Point mutations in a nanobody against archaeal Gar1

The target was the H/ACA RNA-protein complex component Gar1 from a Hadesarchaea archaeon: MREAARKPGGRMKRVGRLLHRTTRGLVARLEAPQKLGEPLLVRGKGEVGRIFDLFGPVSRPYALIRPRKGLGEEELASLLGKELYVEGGR

The starting nanobody was: QVQLQESGGGLVQAGGSLRLSCAVSGITFSDSFMYWYRQAPGKQRELVAIIITEDLIIYADSAKGRFTISRDNTKNTVYLQMDNLKPEDTAVYYCNAIHDFVSYWGQGTQVTVSS

The site was a group of Gar1 strands with a neighboring loop. In the starting model, the nanobody's CDR1 met Gar1 Thr22, Val27, Asp53 and Leu64. CDR2 covered Gar1 His20, Val27, Phe55 and Tyr62, while CDR3 reached Gar1 Arg24, Phe52 and Leu64 through Arg66. Numbering is sequential along each chain, not an antibody scheme.

All structures and binding changes here were computed, and none was measured. Each mutant was compared with the template, meaning the best design up to that point, and every mutation was in the nanobody.

With L56F in CDR2, the complex was predicted to form about as readily as before. Leu56 had rested against Gar1 His20 and Val27. The phenyl ring kept both and also reached Gar1 Tyr62, but this brought no clear benefit, so leucine stayed.

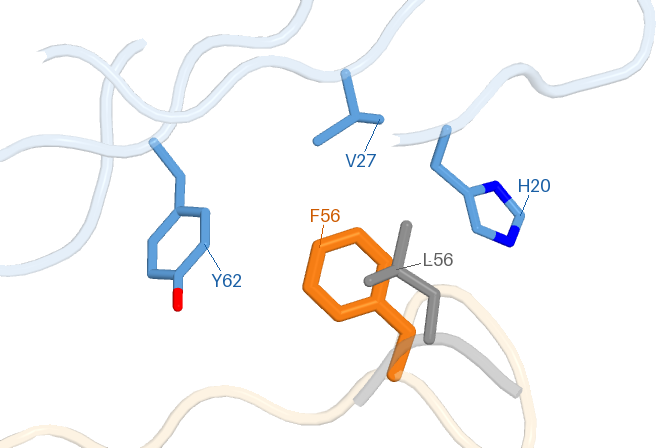
L56F near Gar1 His20, Val27 and Tyr62, with the old side chain gray, the new one orange and target residues blue. Dashes in these pictures mark polar contacts in a single prediction; the text goes by what most predictions agree on, which may be fewer bonds.

When F33A was made in CDR1, predicted recognition of Gar1 deteriorated. Phe33 had lain across Gar1 Thr22, Val27 and Leu64, and the mutant could not be placed reliably. A methyl group was probably too small to cover that largely nonpolar patch.

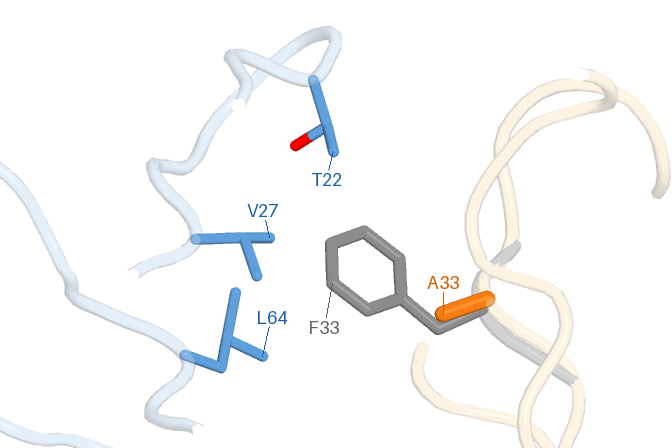
F33A laid onto the template's pose, with Gar1 Thr22, Val27 and Leu64.

Next came L56Y, which hurt modelled binding. The leucine's contacts with Gar1 His20 and Val27 gave way to an uncertain binding arrangement. Since phenylalanine had been tolerated, the added hydroxyl was the likely problem, perhaps because it would shed water without finding a partner.

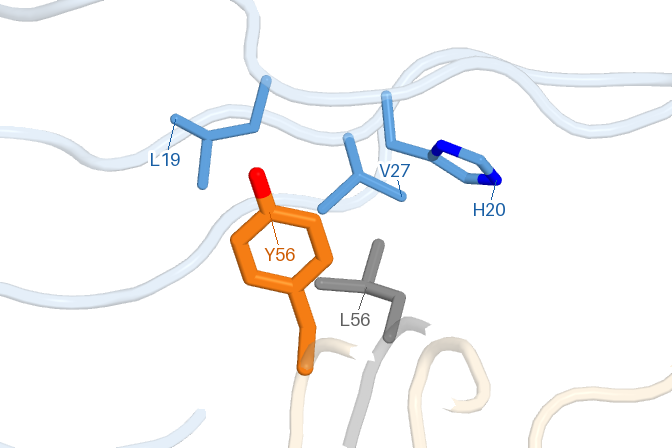
L56Y with Gar1 Leu19, His20 and Val27.

The CDR2 mutant T53I was classed as roughly neutral for predicted affinity. Threonine and isoleucine, both beta-branched, each touched Gar1 His20, so the hydroxyl did not seem essential and the extra carbon found no new partner. Threonine was retained.

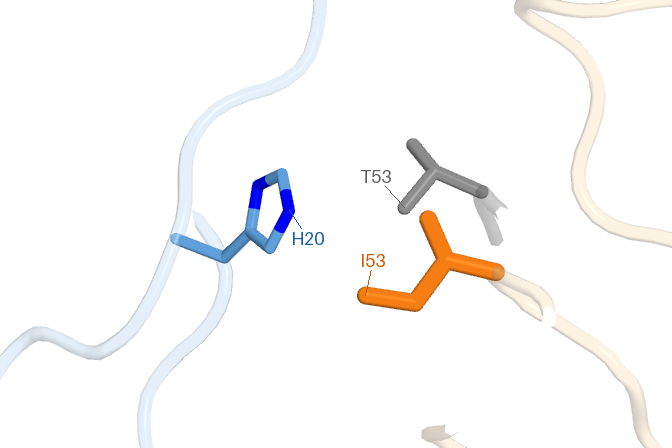
T53I with Gar1 His20.

The F101W variant, in CDR3, was predicted to bind more tightly than the template. Phe101 had contacted Gar1 Arg24, Phe52, Leu64, Ile65 and Arg66. Tryptophan gave up Arg24 in this model, kept the rest and extended to Gar1 Gly25 and Pro67, suggesting that the broader indole filled the site better.

Its surroundings shifted too. Nanobody Asp31 gained a salt bridge to Gar1 Arg24, nanobody Asp100 stopped leaning on that arginine, and nanobody Phe33 and Ile52 lost touch with Gar1 Val27. This mutant became the template.

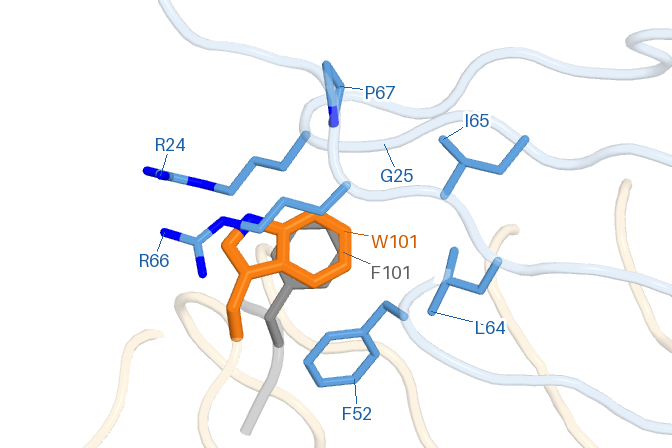
F101W with Gar1 Arg24, Gly25, Phe52 and Leu64 through Pro67.

With F33S, the complex was expected to form far less readily. Phe33 had still been covering Gar1 Thr22 and Leu64, and serine left no dependable binding mode. Being small and polar, it presumably could not replace the ring's hydrophobic surface.

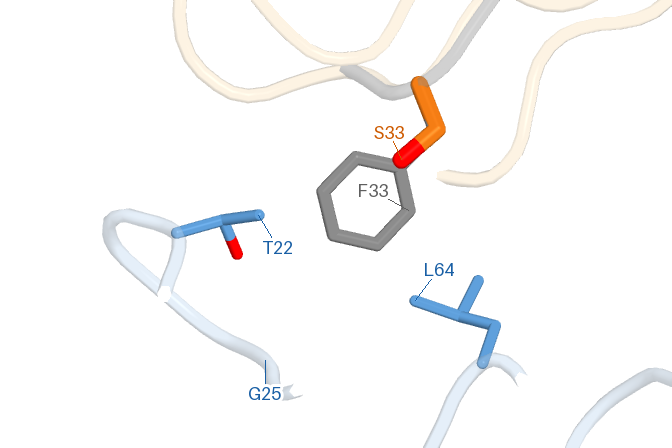
F33S laid onto the template's pose, with Gar1 Thr22, Gly25 and Leu64.

After D55N in CDR2, computed recognition continued essentially unaltered. Neither aspartate nor asparagine held a lasting contact with Gar1, which probably explains why removing the charge mattered so little. The mutation was not kept.

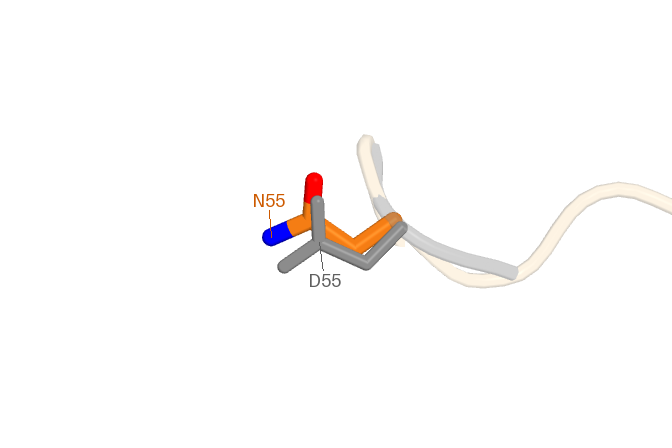
D55N, with no Gar1 residue close enough to be drawn.

D31E in CDR1 neither clearly helped nor hurt predicted binding. Glutamate made the same salt bridge to Gar1 Arg24 as aspartate had. Both side chains in that pair are flexible enough that an extra methylene could plausibly be absorbed. Aspartate stayed.

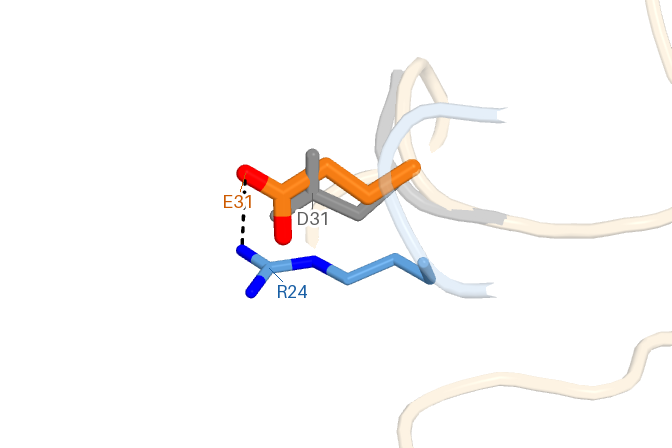
D31E with Gar1 Arg24.

L56A fell among the mutations predicted to reduce affinity. Alanine still touched Gar1 His20 but no longer reached Val27. Nanobody Ile52 picked up that valine, apparently without making up for the leucine's missing bulk.

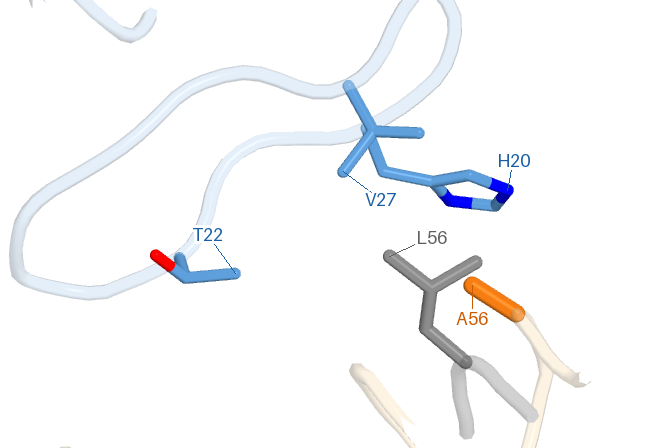
L56A with Gar1 His20, Thr22 and Val27.

The F33Y variant was modelled as binding about as tightly as the template. Tyrosine preserved the ring's contacts with Gar1 Thr22 and Leu64, and added hydrogen bonds to Thr22 and the backbone of Gar1 Gly25. Those bonds may only have repaid the cost of taking the hydroxyl out of water. Phenylalanine remained.

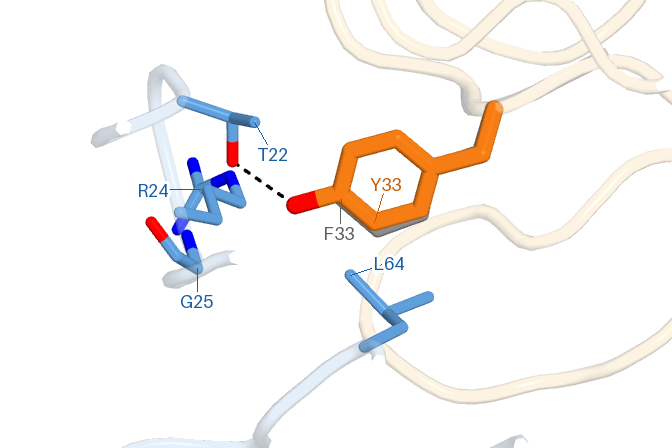
F33Y with Gar1 Thr22, Arg24, Gly25 and Leu64.

With F33N, the complex was predicted to form much less readily. The contacts with Gar1 Thr22 and Leu64 were replaced by no trustworthy placement at all. Asparagine can hydrogen-bond, as tyrosine did, so the alanine, serine, tyrosine and asparagine mutants together pointed to the large ring as the important feature.

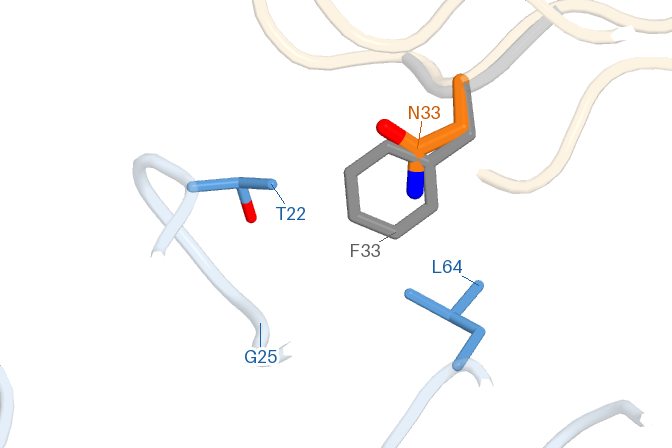
F33N laid onto the template's pose, with Gar1 Thr22, Gly25 and Leu64.

When I52S was introduced in CDR2, expected recognition deteriorated sharply. Ile52 had only grazed Gar1 Thr22, Val27 and Leu64, yet the serine mutant had no convincing docked position. Such light contacts did not explain the size of the loss. The isoleucine may have supported CDR2 or neighboring binder side chains.

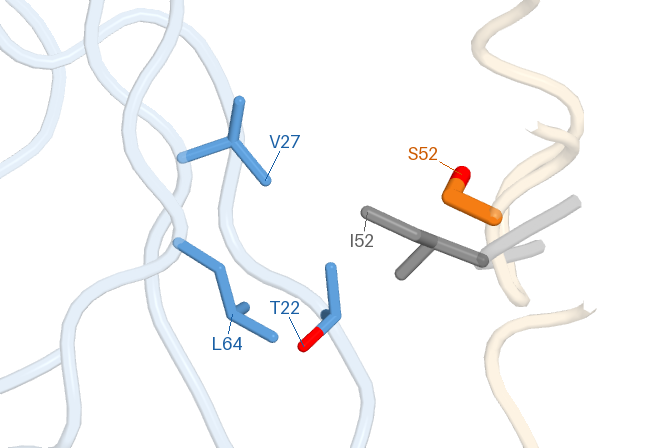
I52S with Gar1 Thr22, Val27 and Leu64.

I58F, also in CDR2, helped computed binding. Both isoleucine and phenylalanine sat against Gar1 Phe55 and Tyr62. With the partners unchanged, the gain may have come from a flat ring fitting those aromatic residues better than a branched chain did. The template now carried F101W+I58F.

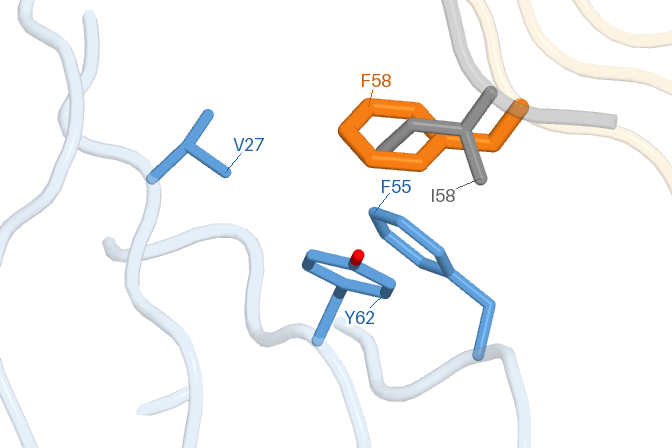
I58F with Gar1 Val27, Phe55 and Tyr62.

L56F, tried again on this template, was classed as affinity-enhancing in the prediction. Where leucine had touched Gar1 His20 and Val27, phenylalanine also engaged Gar1 Phe55 and Tyr62, and nanobody Phe58 gained a contact with Gar1 Gly56.

The same mutation had been neutral in the starting design. Neighboring rings at binder positions 56 and 58 may have settled together against the aromatic patch, although Trp101 had also arrived in between and its influence could not be separated. The template became F101W+I58F+L56F.

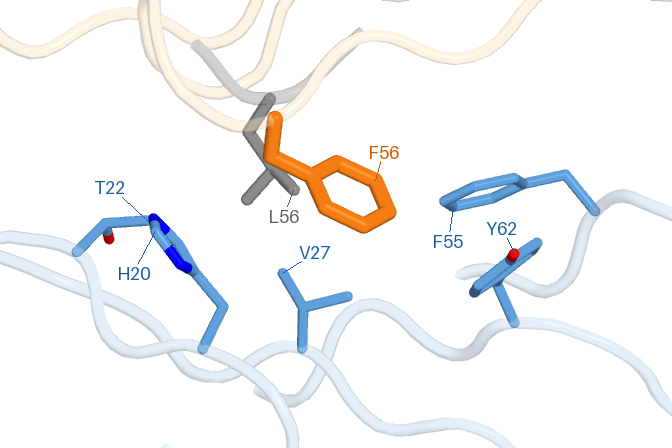
L56F with Gar1 His20, Thr22, Val27, Phe55 and Tyr62.

The I98Y variant, in CDR3, was predicted to bind far less tightly than the template. Ile98 had nestled against Gar1 Phe52, whereas the tyrosine mutant could not be positioned with confidence. The longer, rigid side chain may have been too bulky, or its hydroxyl poorly placed.

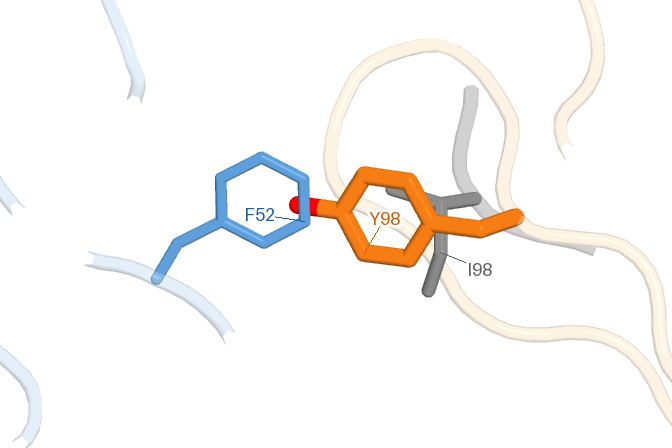
I98Y with Gar1 Phe52.

With Y35T in CDR1, the modelled complex formed far less readily. Tyr35 had lain against Gar1 Asp53 and hydrogen-bonded to it. Threonine also has a hydroxyl, but it made no persistent target contact, probably being too short. Nanobody Asp31 also stopped resting against Gar1 Arg24, and new contacts from nanobody Ile52 to Gar1 Val27 and Phe55 did not compensate.

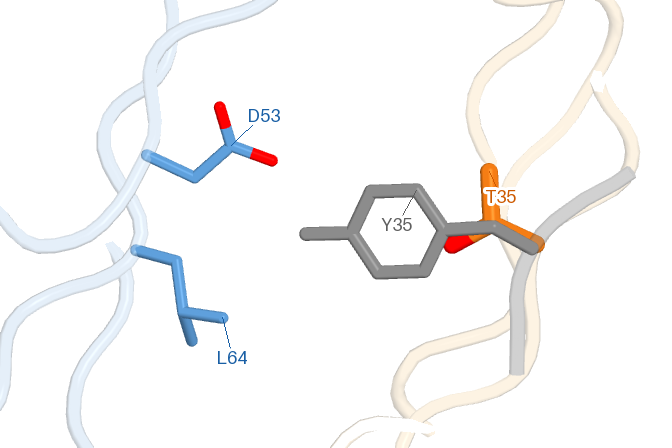
Y35T with Gar1 Asp53 and Leu64.

Once F56V was made, predicted recognition worsened. Valine retained Gar1 His20 but lost Val27, Phe55 and Tyr62. Nanobody Phe58 lost Gar1 Gly56, and Gar1 Thr22 was now touched by nanobody Ile52 instead of Phe33. As with alanine, a hydrophobic side chain seemed insufficient here unless it had enough reach.

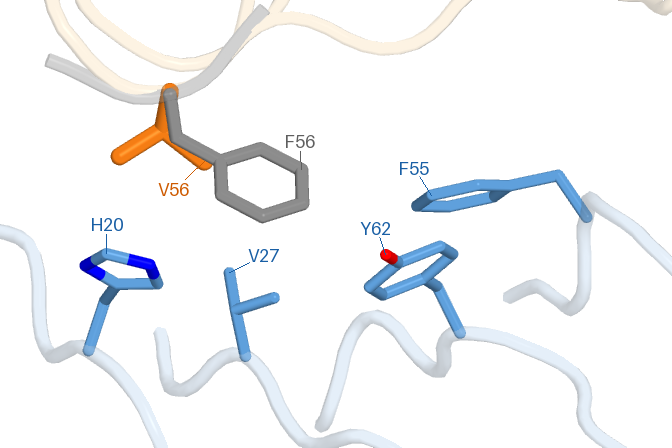
F56V with Gar1 His20, Val27, Phe55 and Tyr62.

W101D hurt computed binding severely. In this template, Trp101 had spanned Gar1 Arg24, Gly25, Phe52 and Leu64 through Pro67, and with aspartate no reliable complex emerged. The nearby arginines might seem to invite an acid, but the site apparently depended on broad nonpolar contact, which a small carboxylate could not supply.

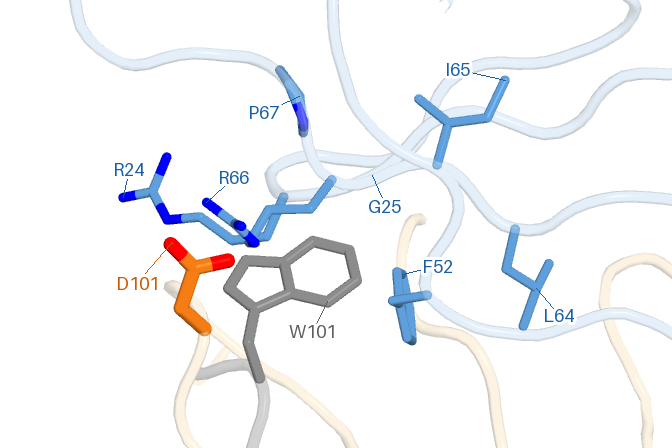
W101D with Gar1 Arg24, Gly25, Phe52 and Leu64 through Pro67.

The best design overall was L56F+I58F+F101W. It had a confidently modelled interface and was predicted to bind far better than the starting nanobody.

Its sequence was: QVQLQESGGGLVQAGGSLRLSCAVSGITFSDSFMYWYRQAPGKQRELVAIIITEDFIFYADSAKGRFTISRDNTKNTVYLQMDNLKPEDTAVYYCNAIHDWVSYWGQGTQVTVSS

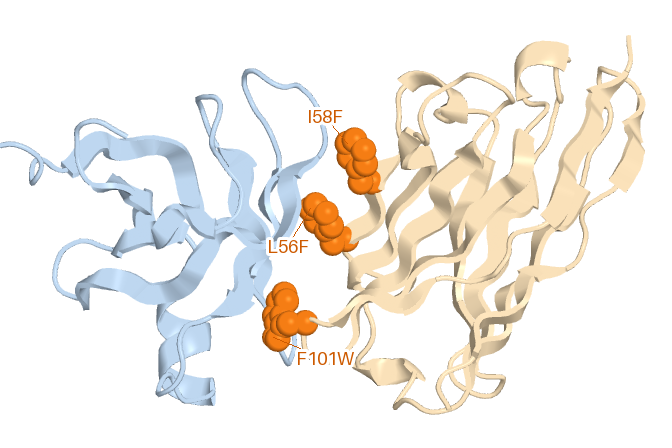
The whole final complex, with Gar1 pale blue, the nanobody pale orange and the side chains that differ from the start as orange spheres.

For this face of Gar1, the predictions favored large aromatic side chains at particular binder positions. Tryptophan at 101 suited the surface between Gar1 Phe52, Gly25 and Pro67. Phenylalanines at 56 and 58 suited Gar1 Phe55 and Tyr62, with 56 also covering His20 and Val27. Position 33 called for phenylalanine or tyrosine over Gar1 Thr22 and Leu64.

The models also favored keeping binder Tyr35 within reach of Gar1 Asp53, Ile98 against Gar1 Phe52, and Ile52 despite its light contacts. Either acid at binder position 31 paired with Gar1 Arg24, and positions 53 and 55 tolerated the substitutions tried. The changes to avoid, as predicted, were small or small polar residues at 33, 35, 52 and 56, aspartate at 101, and tyrosine at 56 or 98.